Designing a minibinder for an archaeal SprT-like protein

A tryptophan on a lysine-rich loop is the most distinctive residue of this site, which belongs to an SprT-like domain-containing protein from Archaea. The loop leads into a short strand, and nearby helices add a mix of aromatic and charged side chains. All structures and binding outcomes here come from computer prediction, and none has been measured.

Target sequence: MRDNNWLESTFETIYEKLIPEIERENEITIRFGKFWKNKFGQISLQKDGSSQILINSFFRNKEIPEYIIHTTIAHELIHYMHGFQSPREQQFRYPHQGNIVNKELKKRGFGQLLELEKNWVRTIWWPTHKSLSSQRKSHMLFTD

Starting minibinder, 64 residues: QVYFYGMEDFIEENGPGLTEEIEKLFARLSELDDIDEEDLTPEELEEFERLDAEAIRFYKEAAQ

Co-folded model of the target and the binder:
């Protein structure tokens, strides 16, 4: 299983590749969060002023390709750069208007990763989630 | 209050686009997704399964 130390290291690698020119105006933290079916990640501005990125805890399983975690981190960092859940000035009315995140990702060299993600989501994620969710439910039943 | 990336965004980019029906579906799925599985009531679990079955149609359309 991937751990939060691996995730933190991966985050720093993606930050440097994607938005190296953007200074961090607050602390940005990352960890594995909840087990989601329909969400890959989220970013939220915390009461302490930090921005927290959560990654779907099903992605701790190494069956999930690393590039899914890379694109998820990259997506949240573009939100941060655009001023959503961030101390930065908000640049757009809505976080996904006009496909602004994917346009930025493509401009910054992440276009091939987006294509890999698209194919994985179309064919692999749904069966994989079903399998992983069943395994998690079976483990919980054994705590009797 | 939070901004997230997920399956609704995938459908918007790769499928038939977002309709009011799709937006309402994923708004409710998002609420259920934030509840730990052990805390779901039997009624919420049944609703989640039913809404998932409906959402699969949109995922299949986005796949081909």
């Amino acid at each position: 299983m991937r751990d939060n130390n691996w995730l933190e290291s991966t985050f720093e690698t993606i930050y440097e590749k994607l938005i190296p020119e953007i200074e961090r105006e607050n602390e940005i933290t990352i960890r594995f969060g909840k087990f989601w079916k329909n969400k890959f990640g989220q970013i939220s501005l915390q009461k302490d002023g930090s921005s927290q990125i959560l990654i779907n805890s099903f992605f701790r399983n190494k069956e999930i390709p690393e590039y899914i975690i890379h694109t998820t981190i990259a997506h949240e960092l573009i939100h941060y750069m655009h001023g959503f859940q961030s101390p930065r000035e908000q640049q757009f009315r809505y976080p996904h208007q006009g496909n602004i995140v994917n346009k930025e990702l493509k401009k910054r060299g992440f276009g091939q990763l987006l294509e890999l993600e698209k194919n994985w989501v179309r064919t692999i994620w749904w069966p994989t989630h079903k399998s992983l969710s069943s395994q998690r439910k079976s483990h919980m039943l054994f705590t009797d | 209050q939070v901004y997230f990336y997920g399956m609704e965004d995938f459908i918007e980019e790769n499928g038939p686009g977002l309709t009011e029906e799709i937006e309402k579906l994923f708004a409710r799925l998002s609420e259920l997704d934030d509840i730990d599985e052990e805390d779901l009531t039997p009624e919420e679990l049944e609703e989640f399964e039913r809404l998932d079955a409906e959402a699969i149609r949109f995922y299949k359309e986005a796949a081909q």

The binder has one short strand and three helices. Its strand pairs with the target's around Phe40 to Ile43, its second helix meets the loop carrying target Trp36, and its other helices reach the target helix bearing Val121 and Trp126. Each variant is made from and compared with the best design so far, called the template.

Is Tyr59Phe predicted to be beneficial, detrimental or neutral?

Result: Neutral, so the template stays. Tyr59, on the binder's third helix, only grazes target Trp126. Without the hydroxyl, the ring settles against target Val121, Arg122 and Trp126, but the extra contact brings no clear advantage.

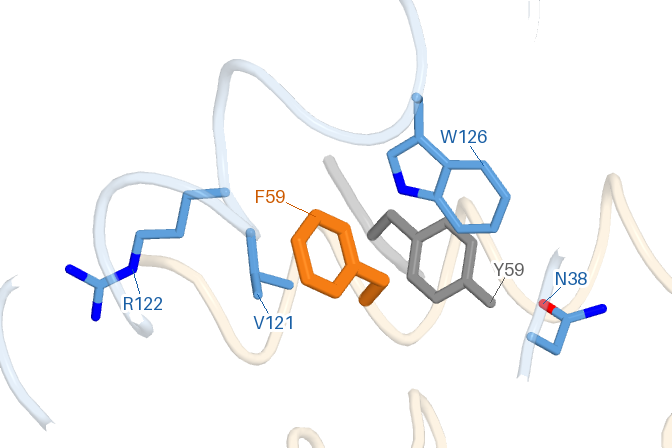
Tyr59Phe beside target Val121, Arg122 and Trp126, with the old side chain gray, the new one orange and target residues blue. These views use one predicted model apiece and draw its polar contacts as dashes; the description keeps to bonds found in a majority of the models.

Does Ser30Ala + Asp34Ser retain, exceed or fall short of the template's predicted binding?

Result: It falls far short and is dropped. On the binder's second helix, Ser30 hydrogen-bonds to target Lys39, while Asp34 forms a salt bridge with that lysine and hydrogen-bonds to target Trp36 and Lys34. The variant cannot be placed reliably on the target. Removing polar partners from a positively charged loop is a plausible cause, though this pair cannot tell us which substitution matters.

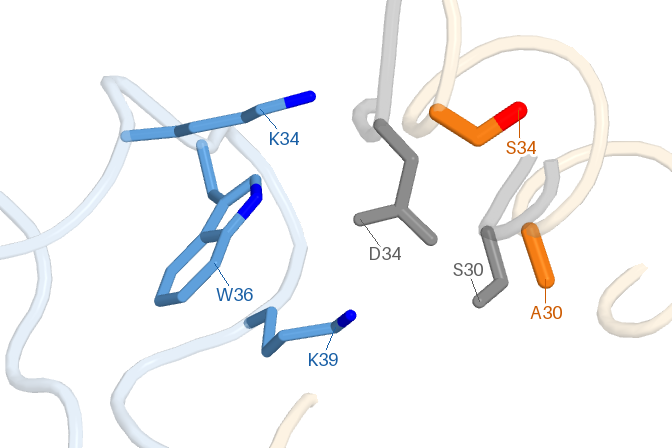
Ser30Ala + Asp34Ser with target Lys34, Trp36 and Lys39.

Is Tyr3Gly expected to undermine what the template does well?

Result: No, it keeps pace, and the template is unchanged. Binder Tyr3 rests against target Phe84, Gln85 and Pro95. Glycine gives up those contacts but keeps the backbone hydrogen bond with target Ile43, suggesting that strand pairing matters more here than the ring.

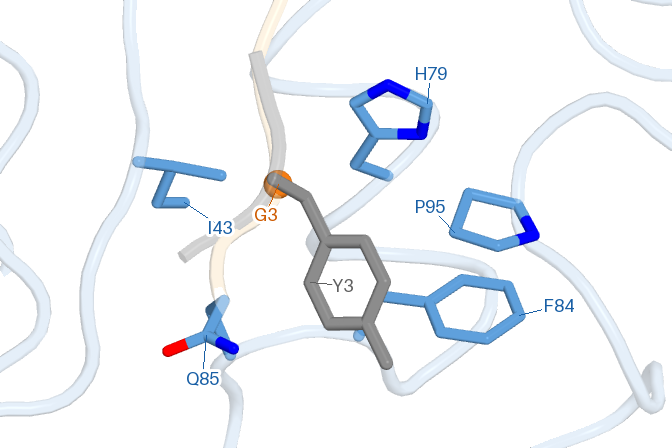
Tyr3Gly with target Ile43, Phe84, Gln85 and Pro95.

Is Ser30Leu computed to be affinity-enhancing, affinity-reducing or affinity-neutral?

Result: Affinity-neutral, so serine stays. Leucine exchanges the hydrogen bond to target Lys39 for packing against target Asn38 and Lys39. Either that bond is dispensable or the new packing makes up for it.

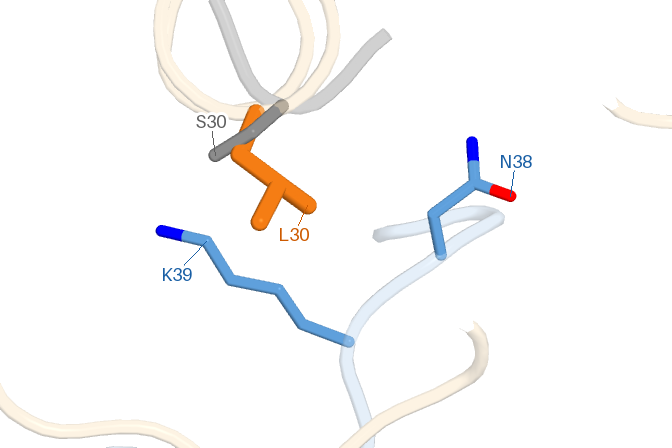
Ser30Leu beside target Asn38 and Lys39.

If Glu12Gln were the only difference from the template, would predicted binding remain the same?

Result: Yes, about the same, and it is not adopted. Glu12, on the binder's first helix, just brushes target His96. The neutral amide lies against that histidine and hydrogen-bonds to its backbone, while binder Tyr59 gains a bond to the backbone of target Val121. More hydrogen bonds do not automatically make a better design.

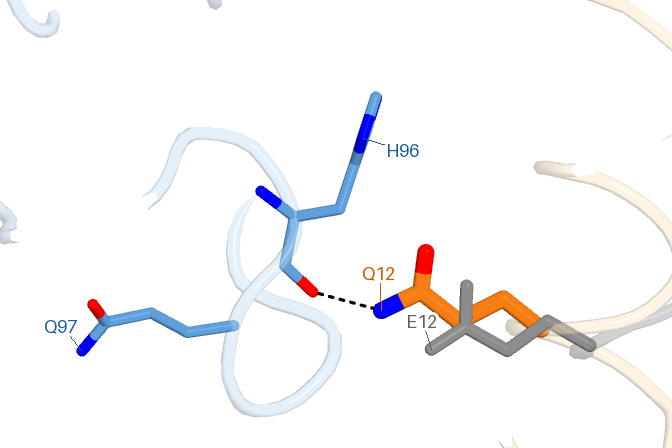
Glu12Gln near target His96 and Gln97.

True or false: Asp33Ile + Tyr59Val changes modelled binding very little?

Result: False; it deteriorates sharply, and the pair is discarded. Asp33, on the binder's second helix, nestles against target Trp36 and hydrogen-bonds to the backbone of target Lys37 and Asn38. Isoleucine's side chain cannot make those bonds, and valine removes the binder ring near target Trp126. No dependable bound arrangement emerges. Position 33 has more to lose, but the two effects are not separated.

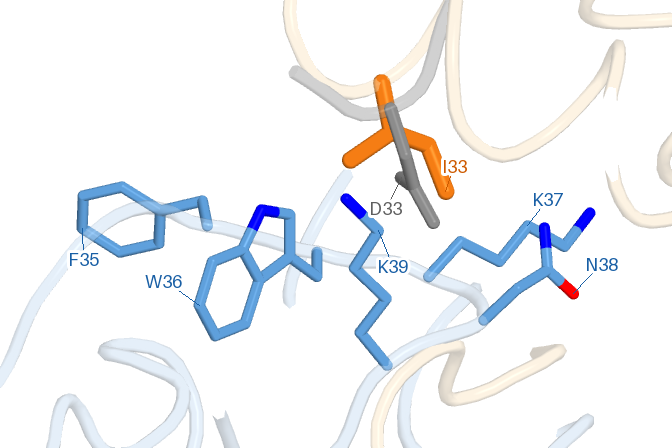
Asp33Ile, with the variant overlaid on the earlier pose, beside target Trp36, Lys37 and Asn38.

Which label fits the prediction for Val2Met + Asp33Val: beneficial, detrimental or neutral?

Result: Strongly detrimental, so the template stands. Binder Val2, just before the strand, normally touches target Gln42 and Ser44. With a longer methionine there and valine at 33, the binder's placement is again uncertain. Two poor variants now share a hydrophobic residue at 33, which suggests that the target loop needs a polar partner, although neither isolates that change.

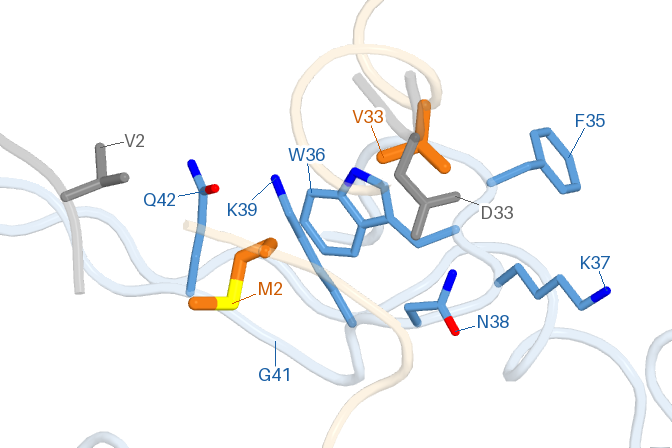
Val2Met + Asp33Val, overlaid on the earlier pose, with target Trp36, Lys37, Asn38 and Gln42.

Is Tyr3Ile + Glu13Asp expected to retain, exceed or fall short of the template's binding?

Result: It retains it, without replacing the template. Binder Ile3 preserves the strand pairing and the tyrosine's packing partners, and adds target His79. On the binder's first helix, the shorter Asp13 still hydrogen-bonds to target Asn102. Both appear able to do their predecessors' jobs.

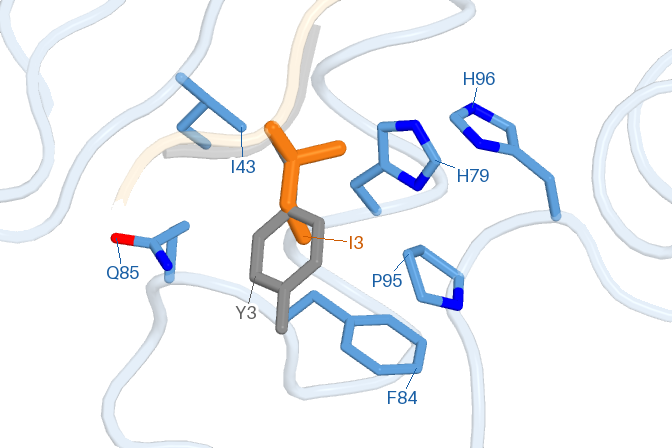
Tyr3Ile among target Ile43, His79, Phe84, Gln85 and Pro95.

Does Ala63Ile undermine the template's predicted hold on the target?

Result: No, it holds level, and alanine stays. Near the end of the binder's third helix, either residue leans on target Arg122. The larger side chain finds no additional partner.

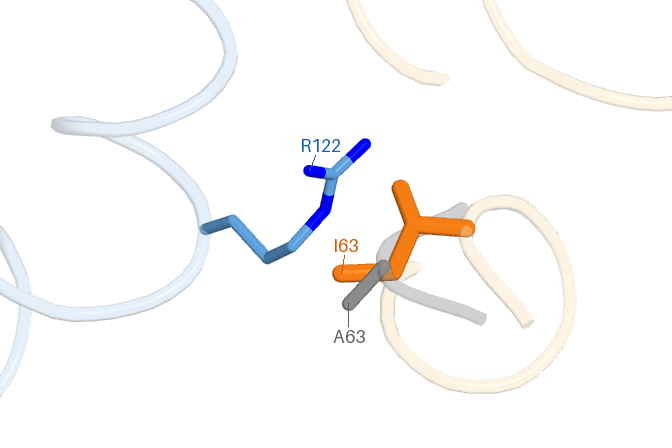
Ala63Ile beside target Arg122, with the old binder overlaid on the new pose.

Does Met7Gln enhance predicted affinity, reduce it or leave it alone?

Result: It leaves it about the same and is not kept. Met7 begins the binder's first helix, bonding backbone to backbone with target Asn38 and touching target Phe40 and Val121. The polar glutamine instead hydrogen-bonds to target His96. The binder shifts, and its Gln1 replaces Tyr3 as the partner of target Ile43, so a similar outcome conceals a different arrangement.

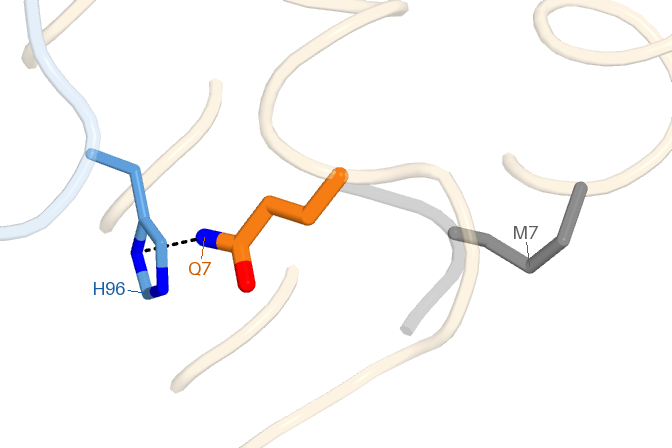
Met7Gln beside target His96, with the old binder overlaid on the new pose.

If Tyr3Ala + Ile56Glu were the only change, would computed binding stay the same?

Result: No, it would increase, and this variant becomes the template. Binder Ala3 keeps the backbone bond to target Ile43 and touches target His79 and Pro95. Glu56, on the binder's third helix, lies against target Trp126 as isoleucine did. Elsewhere, binder Asp36 gains a salt bridge to target Lys34 and binder Phe26 meets target Asn38, while some other packing is lost. Extra negative charge may suit this lysine-rich site, but neither substitution can take sole credit.

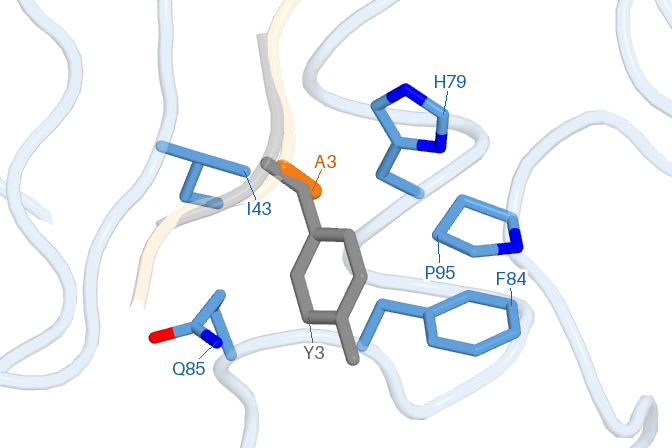
Tyr3Ala with target Ile43, His79, Phe84 and Pro95.

True or false: Asp34Ala makes little difference to predicted binding?

Result: False; it deteriorates greatly, so aspartate stays. Alanine loses the salt bridge to target Lys39 and the hydrogen bond to target Trp36, and scarcely reaches target Lys34. Binder Ser30 also lets go of target Lys39. This single substitution points to the carboxylate as an anchor, and suggests that its loss contributed to the Ser30Ala + Asp34Ser outcome.

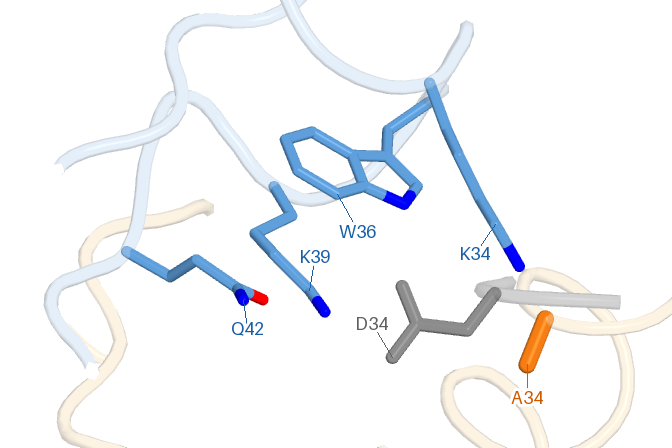
Asp34Ala with target Lys34, Trp36 and Lys39.

Is the expected effect of Asp9Tyr beneficial, detrimental or neutral?

Result: Detrimental, and it is set aside. Asp9, on the binder's first helix, hydrogen-bonds to target His96. The bulky tyrosine rests on target Asn102 instead. Binder Met7 picks up target Trp125, while binder Ala3 loses target Pro95. The new packing apparently cannot replace a short polar link to the histidine.

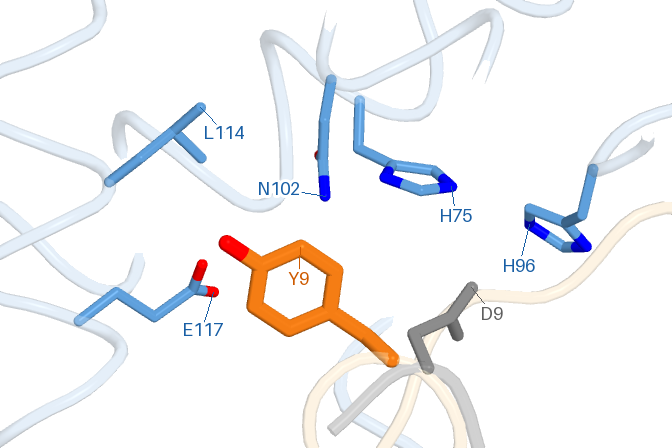
Asp9Tyr near target His75, His96 and Asn102.

Does Phe4Ile + Met7Ile match, exceed or fall short of the template's modelled binding?

Result: It exceeds it, and both substitutions enter the template. On the binder's strand, Ile4 keeps contact with target Lys39 and a backbone bond to target His96, but leaves target Gln42. Binder Ile7 holds on to target Asn38 and Phe40 while releasing Val121 and Trp126. These thinner contacts do not explain the gain. Isoleucine favors strands and is less flexible than methionine, so the pair may steady this segment.

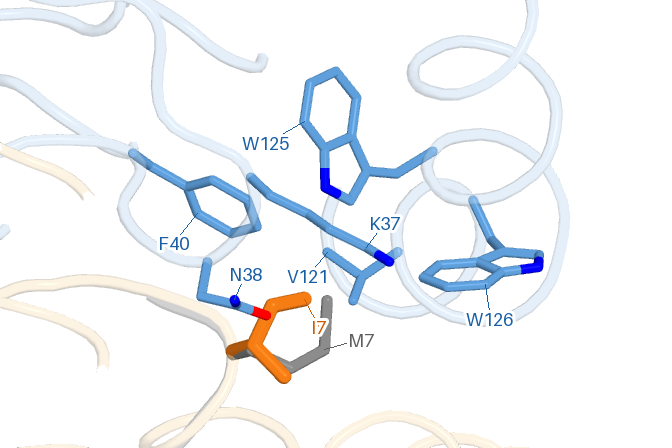
Met7Ile with target Asn38, Phe40, Val121 and Trp126.

Is Glu13Arg + Tyr59Arg predicted to undermine the template's strengths?

Result: Yes, severely, and neither is kept. Binder Arg13 loses the hydrogen bond to target Asn102 and finds no lasting partner. Binder Arg59 still touches target Trp126, but gives up the packing and hydrogen bond that tyrosine now makes with target Val121. The binder shifts, and its Ala3 unpairs from target Ile43. Added positive charge may be unwelcome near the target's lysines and arginines, though either substitution could be responsible.

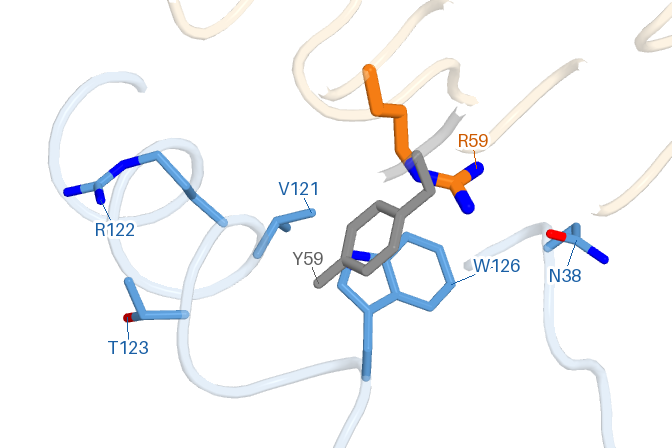
Tyr59Arg beside target Val121, Arg122 and Trp126.

In the prediction, is Val2Pro affinity-enhancing, affinity-reducing or affinity-neutral?

Result: Affinity-enhancing, and it joins the template. Proline sits against target Gln42 and Ser44 just as valine did. Binder Gln1 recovers a backbone hydrogen bond to target Gln85, lost with Phe4Ile + Met7Ile, and binder Ser30 gains one to target Lys39. Proline's ring restricts the backbone, which may hold the start of the chain in a shape ready for pairing.

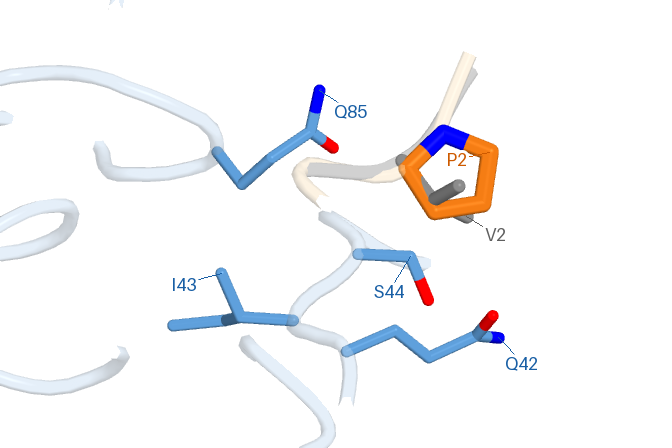
Val2Pro with target Gln42, Ser44 and Gln85.

With Ala3Lys as the only difference, would expected binding remain the same?

Result: No, it would fall steeply, so alanine stays. Binder Lys3 leaves target Ile43 and His79 for the place binder Tyr5 normally occupies, pairing with target Phe40 and Gly41, touching Thr72 and His75, and forming a salt bridge with Glu117. Binder Gln1 takes over target Ile43, and binder Pro2 loses its packing. The strand appears to slip by two residues, perhaps drawn by the new charge pair. An attractive local contact can come at the expense of the wider interface.

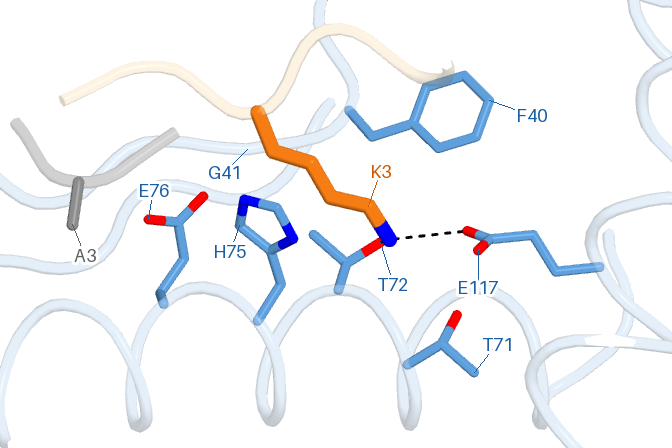
Ala3Lys with target Phe40, Thr72, His75 and Glu117, with the old binder overlaid on the new pose.

True or false: Asp33Glu leaves computed binding nearly unchanged?

Result: False; it improves, and the substitution is kept. Glutamate preserves the hydrogen bonds to the backbone of target Lys37 and Asn38 and the contact with target Trp36. It adds packing against Lys37 and a further bond to Asn38, although binder Ser30 loses its backbone bond to target Lys39. The extra methylene probably lets the same acidic group fit the loop more fully.

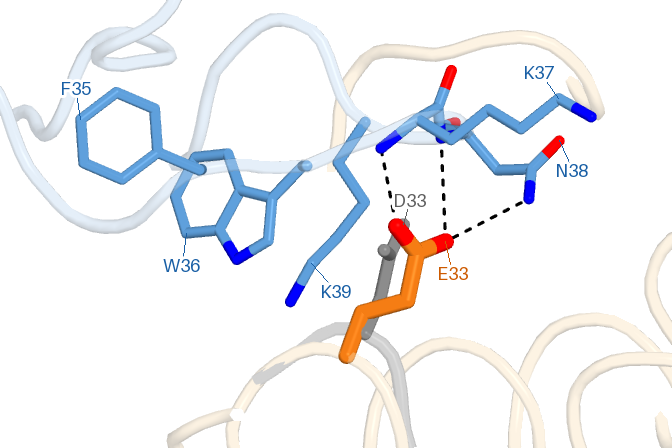
Asp33Glu beside target Trp36, Lys37 and Asn38.

That variant is the best design overall, carrying Val2Pro + Tyr3Ala + Phe4Ile + Met7Ile + Asp33Glu + Ile56Glu. It is predicted to bind far better than the starting design, and its interface is modelled with confidence.

Final sequence: QPAIYGIEDFIEENGPGLTEEIEKLFARLSELEDIDEEDLTPEELEEFERLDAEAERFYKEAAQ

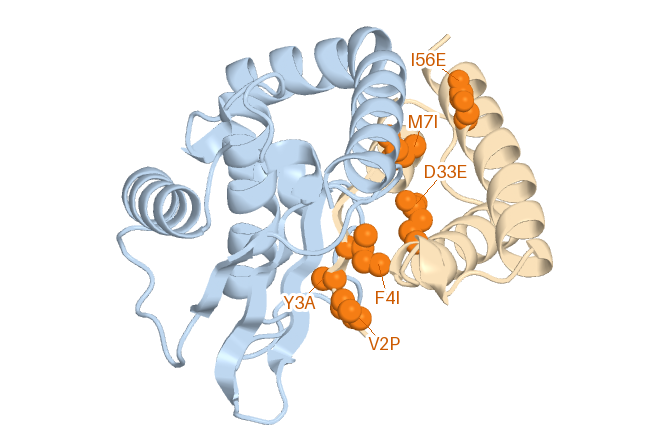
The final complex, with the target pale blue, the binder pale orange and side chains that differ from the start as orange spheres.

What does this target want from a binder? The predictions favor acidic side chains facing its Lys34 to Lys39 loop. Binder position 34 does best with aspartate, linking target Trp36 and Lys39, and position 33 prefers glutamate to aspartate for gripping the loop's backbone. Binder Asp36, Glu37 and Asp52 add salt bridges to the target, though none is tested by substitution.

They also favor a strand held in register, with binder proline at 2, an uncharged residue such as alanine at 3, and isoleucines at 4 and just beyond the strand at 7, tested only together. Binder Tyr5, never varied, sits among target Phe40, Thr72, His75 and Glu117. On the binder's helices, aspartate at 9 suits target His96, tyrosine or phenylalanine serves at 59, and glutamate at 56 is favored in company with Ala3. The single changes at binder positions 12, 30 and 63 make little difference.

The predictions argue against removing the binder's carboxylate at 34, or placing lysine at 3 or tyrosine at 9. On the evidence of paired substitutions, they also disfavor hydrophobic residues at 33 and the combination of arginines at 13 and 59.